# Building a minibinder around a tryptophan

Let's begin with a tryptophan. It sits on a β-strand of our target, ribonuclease H from Providencia, and offers a partner both a broad ring to lean against and an NH that can donate a hydrogen bond.

Here is the target: MLHEDFFEFGRSGGTTNKTNTLSVLVDEQPKTIYSEDYHCTLLSDNTLLMTYTSFERQQNIKIKLTHRSSIWLKNSKNQWQLRFHQGTPTGGQ

And here is our starting minibinder, 88 residues long: MEAVIEAEPFELRAIFERLRNGIRARGRIRFKDPADPNAEPEPFEAVRPGAMTLRSAAELVELVVMSMAYQNGPSVNVRVTLRPRARQ

Predicted complex (target, then binder):
């Protein structure tokens, strides 16, 4: 569930907010996304930092390696909402 | 969308399905126990509002990882494969 003030810096350098994210349709070209090295850090009782690395594979080679981070906030109903996400290209890409 | 989420204490395999008002992840989770390495997988289900997109599927994966990390500790090494089941 997205926080009302959600926004994101994509790996391409673009930005997205909750309204634009909810209006995005499914990708025209389906693809497999891998991710690994997840770390969850509870910064406070209601704030969580999640980090991980994502990538795709083309001809069995990892491409589009991306370090990603997310901030999650817990609301008064004990529900976690995604407040912030960003992706940073890595691996010379 | 199909997801495989693998970590030291568990392996989860799920299919993400569009519902009328949301997204459902349905599948099986197997807890890895050295004393019972062949434990049977258990049913797993999670439901969220929102449209099925790559972003909302990735968000659901993060939620699942968060839930499992809390059960098993704040830092859990997790690997995820998220793949389409059908062309869009």
């Amino acid at each position: 569930m997205l926080h009302e003030d959600f926004f994101e810096f994509g790996r391409s350098g673009g930005t997205t907010n909750k309204t634009n994210t909810l209006s995005v349709l499914v990708d025209e070209q389906p693809k497999t996304i891998y991710s690994e090295d997840y770390h969850c850090t509870l910064l406070s009782d209601n704030t969580l930092l999640m980090t991980y690395t994502s990538f795709e594979r083309q001809q069995n080679i990892k491409i589009k390696l991306t370090h990603r981070s997310s901030i999650w906030l817990k609301n008064s109903k004990n529900q976690w909402q995604l407040r912030f996400h960003q992706g940073t290209p890595t691996g010379g890409q | 969308m199909e997801a495989v989420i693998e970590a030291e204490p568990f392996e989860l395999r799920a299919i993400f399905e569009r519902l009328r008002n949301g997204i459902r992840a349905r599948g099986r989770i197997r807890f890895k126990d050295p004393a019972d390495p062949n434990a049977e997988p258990e049913p797993f289900e999670a439901v969220r509002p929102g449209a099925m997109t790559l972003r909302s599927a990735a968000e659901l994966v993060e939620l699942v990882v968060m839930s499992m990390a809390y059960q098993n500790g704040p830092s859990v090494n997790v690997r995820v494969t998220l793949r389409p089941r059908a062309r869009q």

Every structure and every change in binding I describe comes from computation, with nothing measured in the lab.

Our tryptophan is the target's W72. The binder lays a helix across it, touching it with E59, E62, L63 and M66. Alongside, the binder's C-terminal strand pairs with the target strand running from K31 to E36, and a loop connects the helix to that binder strand.

Each round makes a few mutations in the best design so far, which I'll call the incumbent. They carry forward only if the variant is predicted to beat it.

## The helix and its flanking loops

Round 1. Carrying A69P/T81A/Q88L, the design is probably a weaker binder than the incumbent, according to the prediction. It has no reliable pose, so we reason from the old contacts. The binder's A69 rests against target C40, and its T81 against target Y34, while Q88 has no lasting partner. Proline lacks the backbone NH that a helix uses, making A69P a natural suspect, though trimming T81 may also cost something.

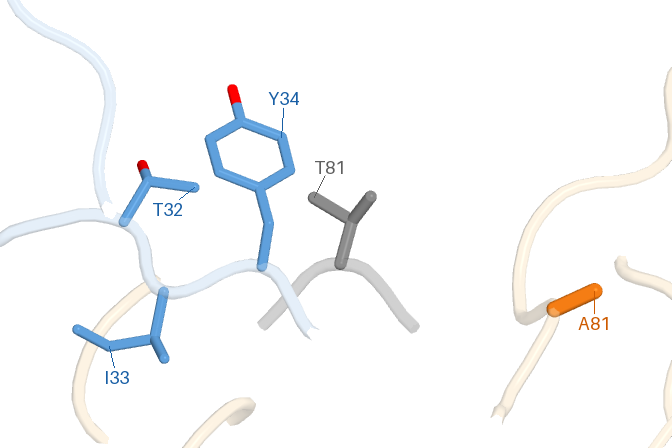
T81A is laid onto the earlier pose, with the old side chain in gray, the new one in orange, and target T32, I33 and Y34 in blue. Only one of the repeated predictions is pictured each time, with dashes for its possible hydrogen bonds; the text follows the consensus of the predictions, so the two can differ.

Round 2. Summary for A51P/P74L: a predicted improvement, and our new incumbent. Both mutations lie in binder loops. The new P51 grazes target L22, while position 74 gives up a backbone hydrogen bond to target C40 and gains nothing steady. These contacts don't explain the gain; perhaps relocating a proline changes the shapes the loops prefer.

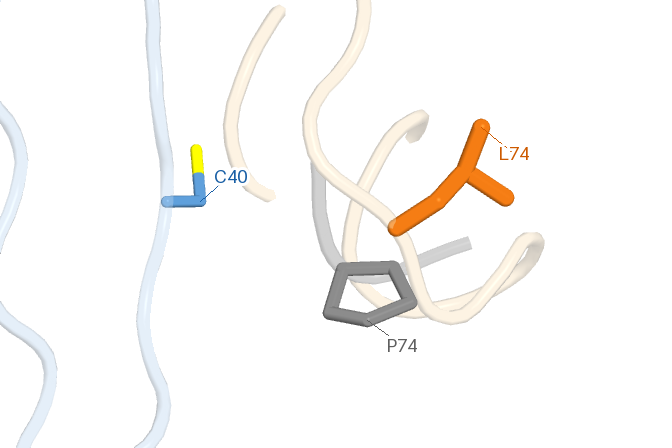
P74L is shown beside target C40.

Round 3. If V61A/V65M is introduced, binding is expected to weaken sharply. In the incumbent's helix, V65 nestles against target Y38 and M50, and V61 just reaches Y38. Shrinking one valine while lengthening the other may spoil that fit, but the variant's placement is too uncertain to tell.

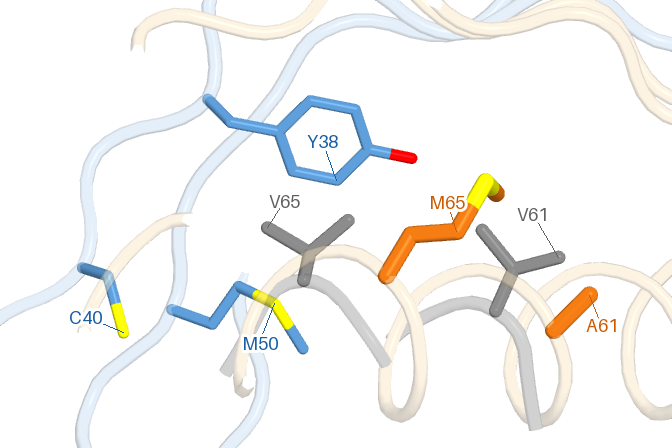
V61A/V65M is shown with target Y38, C40 and M50.

Round 4. For the E62K/A69P variant, predicted affinity declines steeply, and no dependable pose emerges. Notice what the binder's E62 normally does: it lies against target M50, Y52 and W72 and hydrogen-bonds to Y52, S70 and W72. A carboxylate can accept bonds from those hydroxyls and the ring NH, whereas lysine's charged tip cannot. The suspect helix proline is also back, so the blame may be shared.

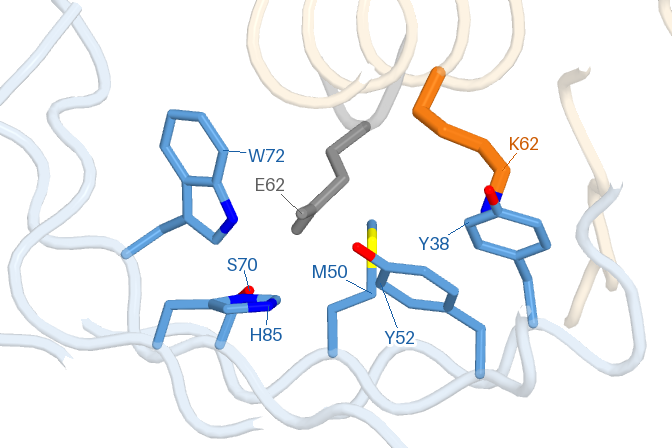
E62K is laid onto the earlier pose, among target M50, Y52, S70 and W72.

Round 5. Carrying E62Q/L63F, the design is predicted to be a weaker binder than the incumbent. Glutamine keeps glutamate's shape but loses the charge and trades an acceptor oxygen for a donor. Next door, phenylalanine adds bulk where the binder's L63 meets target W72. Either could disturb the fit around the tryptophan, and the new pose is unresolved.

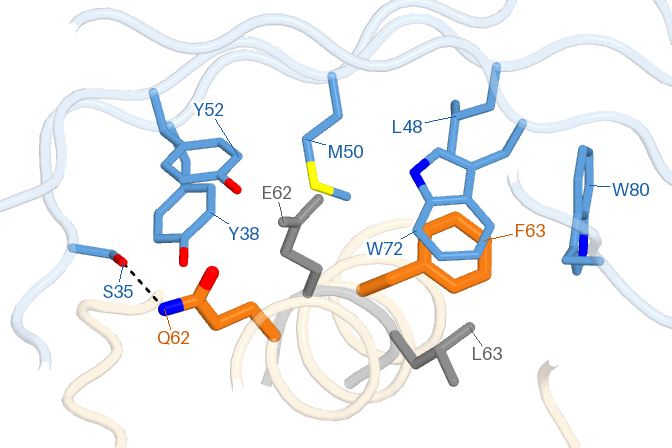
E62Q/L63F is shown with target M50, Y52, W72 and W80.

## Around the helix's N-terminal end

Round 6. Summary for E59I/R79E: a computed setback. On the helix, E59 touches target M1 and W72 and hydrogen-bonds to the M1 backbone, which an isoleucine side chain cannot do. On the binder's strand, R79 skims target S35 and E36, so reversing its charge might bring repulsion from E36. Without a trustworthy pose, both ideas remain inferences.

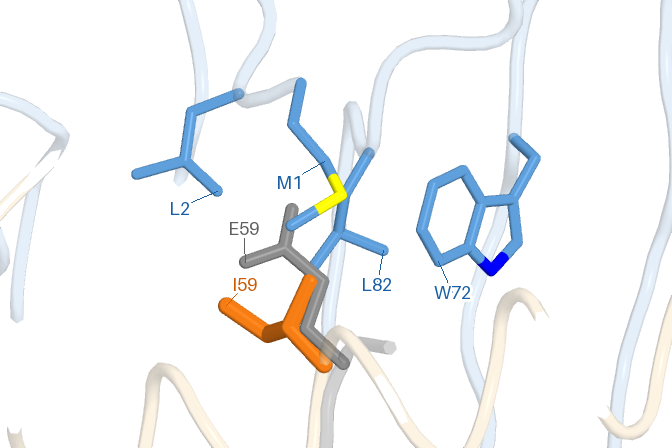
E59I is shown with target M1, L2, W72 and L82.

Round 7. If T53F/L54E/R79N is introduced, binding is predicted to weaken. The binder's loop position 53 loses its contact with target V26, and helix position 54 loses target K31, while N79 keeps arginine's light contacts. You might expect glutamate to pair with that lysine, but no steady pairing appears. Leucine may be better suited to the lysine's hydrocarbon stem.

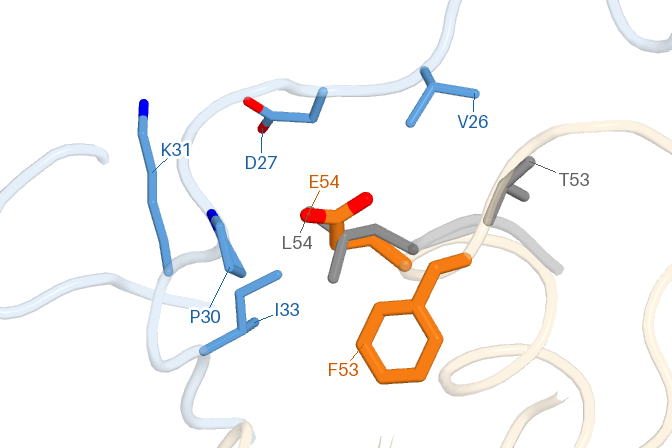
T53F/L54E is shown with target V26, P30 and K31.

Round 8. For the V47S/R48M/V76G variant, modelled affinity improves greatly, and it becomes the incumbent. Yet the mutated positions hardly change their contacts. In the strand preceding the helix, 47 still has no steady partner and 48 still brushes target M1; loop position 76 still brushes target Y38. Elsewhere, the binder's Y70 gains target L48, and its E59 loses W72. Glycine may let the loop settle more comfortably, but the contacts leave so large a gain unexplained.

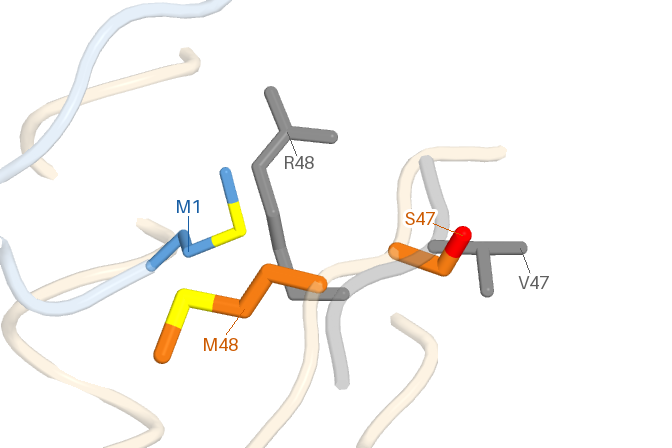
V47S/R48M is shown near target M1.

Round 9. Carrying T53V/N77R, the design is expected to be a much weaker binder than the incumbent. Both are loop positions: T53 lightly touches target L25 and V26, and N77 has no stable contact. Valine removes a hydroxyl, and arginine adds length and charge. The variant cannot be placed reliably, and such faint original contacts don't account for the drop.

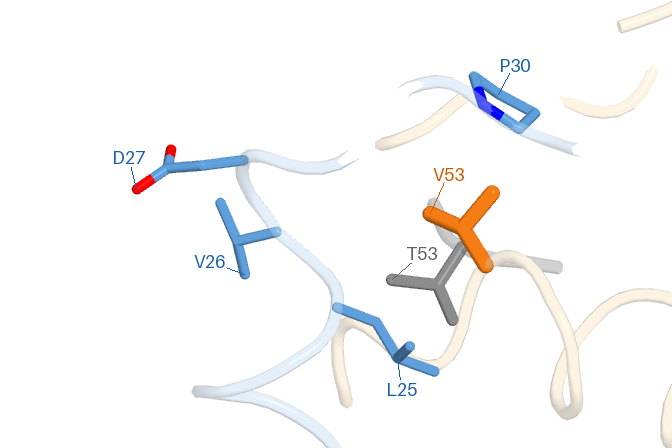
T53V is shown with target L25, V26, D27 and P30.

## The helix face over the target's sheet

Round 10. Summary for L54V/E62F: a major predicted setback, with no convincing pose. Valine shortens the side chain that meets target K31 and is less at home in a helix. Phenylalanine might seem a good neighbor for target Y52 and W72, but it cannot replace glutamate's hydrogen bonds to them or to S70. This aromatic patch seems to want a polar partner.

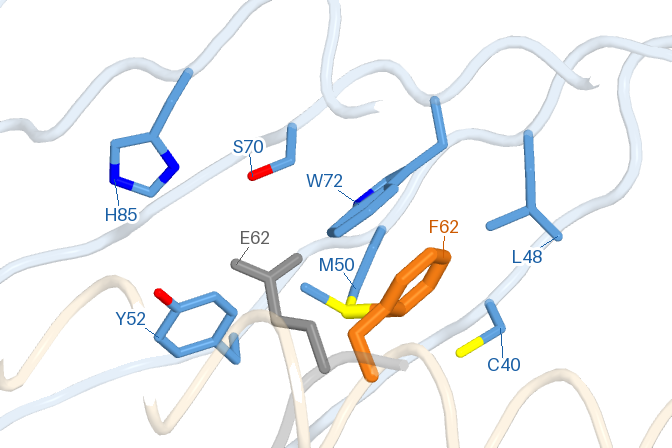
E62F is shown among target M50, Y52, S70 and W72.

Round 11. If L63Y/R83H is introduced, modelled binding weakens greatly. The binder's Y63 keeps target W72 and adds M1, while H83, on the strand, keeps target T32. Nearby helix contacts rearrange: E59 gains target L2, and target M50 passes from the binder's V65 to its M66. The larger ring may nudge the helix out of its best fit, though the contacts alone don't explain the size of the loss.

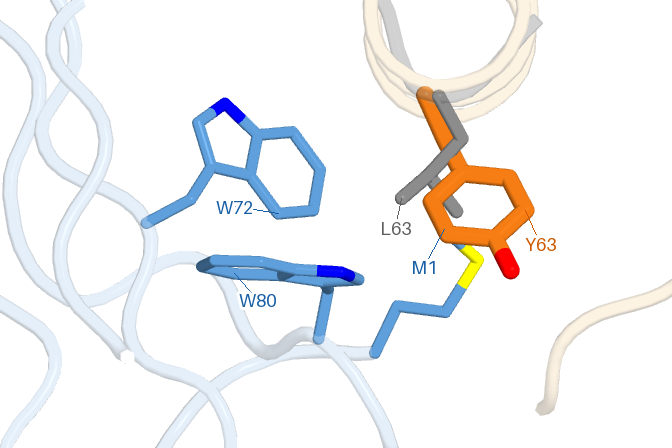
L63Y is shown with target M1, W72 and W80.

Round 12. For the P49M/V65T/Y70F variant, computed affinity declines sharply. Position 49, in the strand before the helix, loosens its hold on target M1. The binder's T65 still meets target Y38 and M50, and F70 keeps target L42 and L48 while adding W80. With so much retained, the cause is unclear. One possibility is that threonine buries a hydroxyl where valine offers a methyl group.

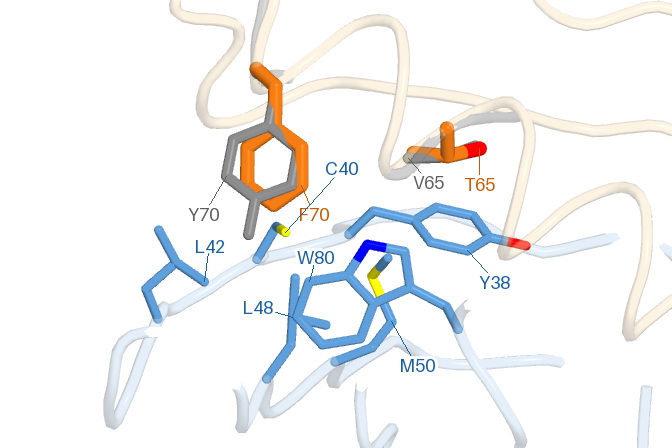
V65T/Y70F is shown with target Y38, L42, L48, M50 and W80.

Round 13. Carrying M66L/L74M, the design is probably a weaker binder than the incumbent, as modelled. The helix's M66 spans a hydrophobic patch of target C40, L48, W72 and W80. Leucine, shorter and branched, loses C40 and keeps the rest. Loop position 74 has no steady contact either way, so reach at 66 is a plausible explanation.

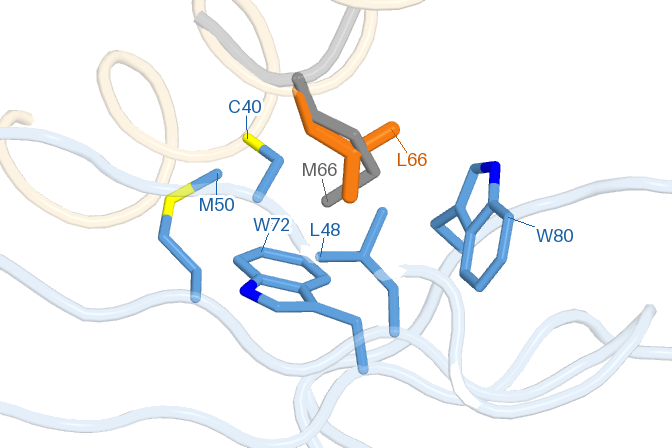
M66L is shown with target C40, L48, W72 and W80.

## The helix and the paired strand

Round 14. Summary for M66D/Y70S/L82I: a large computed setback. The binder adopts a different pose, in which D66 retains only target W72, S70 leaves target L42 and L48 to graze target L2 and L82, and the binder's position 82 loses its backbone bond to target I33. Small polar side chains presumably make a poor cover for the hydrophobic patch, especially when one is charged.

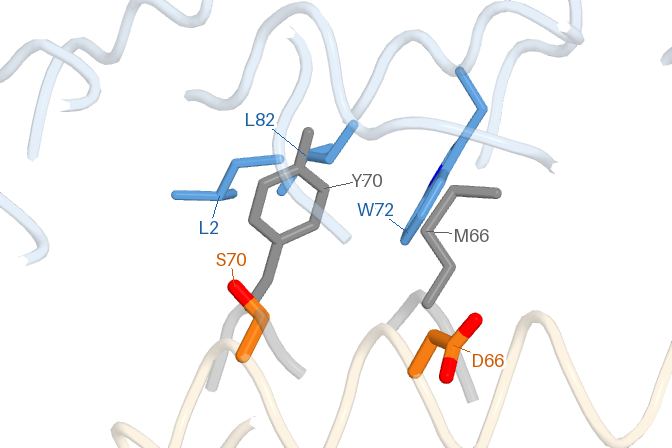
M66D/Y70S is shown near target L2, W72 and L82, with the old binder laid onto the new pose.

Round 15. If M66Y/P84R is introduced, binding is predicted to improve, and we carry both forward. The binder's Y66 keeps target C40 and L48 and reaches L42, giving up W72 and W80. Around it, E59 regains target W72, while V65 loses target M50 and Y70 loses target L48.

On the strand, P84 simply rests against target P30 and K31. Arginine instead forms a salt bridge with target D27, hydrogen-bonds to the backbone of D27 and Q29, and lies along E28. It also makes a backbone-to-backbone bond with K31, plausibly because replacing proline restores an NH. The chemistry is appealing, but we cannot divide the credit between the mutations.

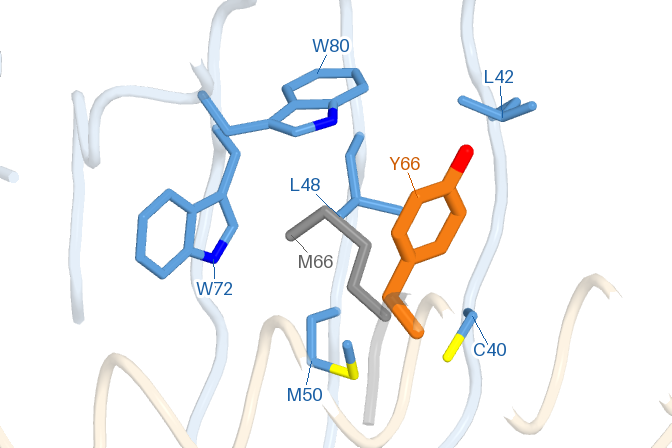
M66Y is shown with target C40, L42, L48, W72 and W80.

Round 16. For the P49G/E62L/S75Y variant, predicted affinity declines greatly. The binder sits differently altogether: position 49 trades target M1 for a backbone bond with C40, the previously unengaged loop position 75 meets target L22, and L62 has no lasting contact. Losing glutamate's hydrogen bonds may remove what holds the helix in place.

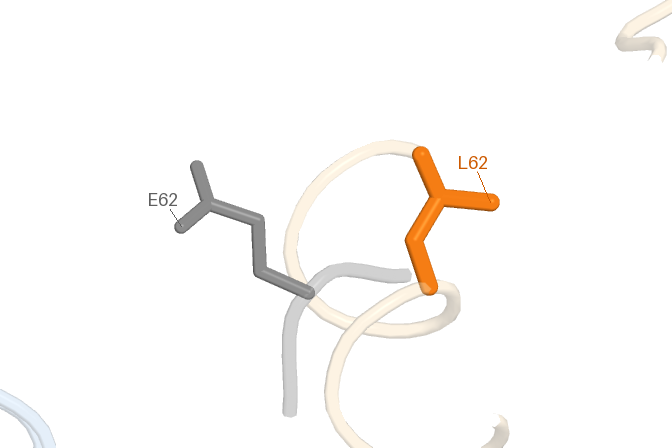
E62L is shown with the old binder laid onto the new pose, and no target residue close enough to draw.

Round 17. Carrying E62L/R84H, the design is expected to be a far weaker binder than the incumbent. The binder's L62 touches target Y38 and M50 but loses the hydrogen bonds, and H84 exchanges arginine's polar network for contact with target P30. As the pose shifts, the binder's P49 and L54 let go of target M1 and K31, and its R55 ends up near the like-charged target R68. The likely reading is that both polar anchors are lost together.

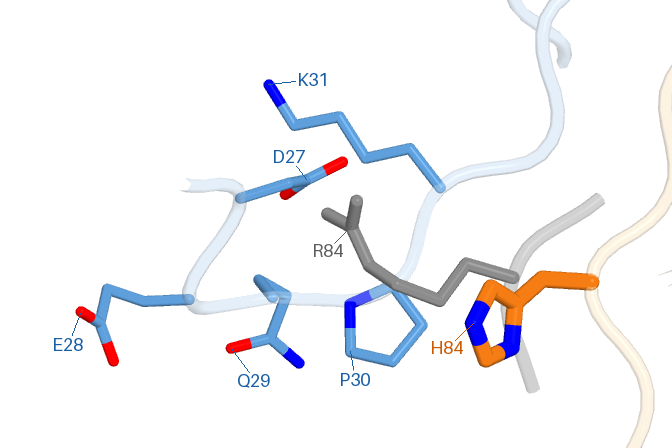
R84H is shown beside target D27, E28, Q29, P30 and K31.

## The interface as a whole

The best design is the one from round 15. It carries V47S/R48M/A51P/M66Y/P74L/V76G/P84R and is predicted to bind far better than the start, with a confidently modelled interface.

Here is its sequence: MEAVIEAEPFELRAIFERLRNGIRARGRIRFKDPADPNAEPEPFEASMPGPMTLRSAAELVELVVYSMAYQNGLSGNVRVTLRRRARQ

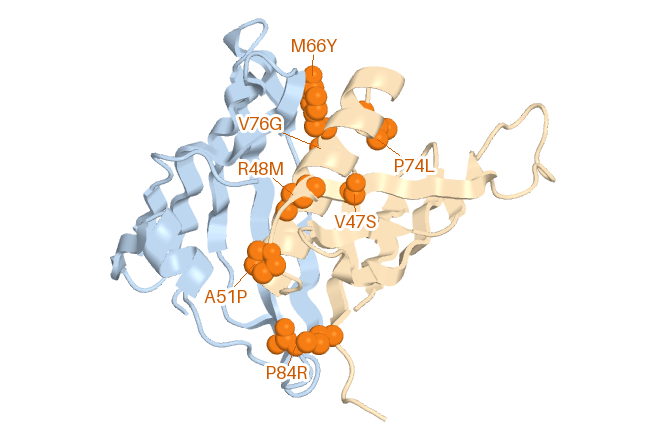
The whole final complex is shown with the target in pale blue, the binder in pale orange, and side chains that differ from the start as orange spheres.

So what does this target want? Because mutations always arrive in groups, our answers are inferences. Most consistently, the predictions favor glutamate at binder position 62, hydrogen-bonded to target Y52, S70 and W72. Every variant with lysine, glutamine, phenylalanine or leucine there falls behind.

Around it, they favor a fitted hydrophobic helix face: leucine at 63 against target W72 and W80, valine at 65 against Y38, and a far-reaching side chain at 66, such as methionine or the best design's tyrosine, over C40 and L48. At the rim, they favor keeping the binder's P49, L54 and E59.

Along the strand, they favor backbone pairing from binder positions 80, 82 and 84 to target S35, I33 and K31, with arginine at 84 reaching the acidic loop around D27.

And they steer us away from proline at helix position 69, aromatic rings at 63, small polar residues at 66 and 70, and any exchange of the glutamate beside the tryptophan for purely hydrophobic contact.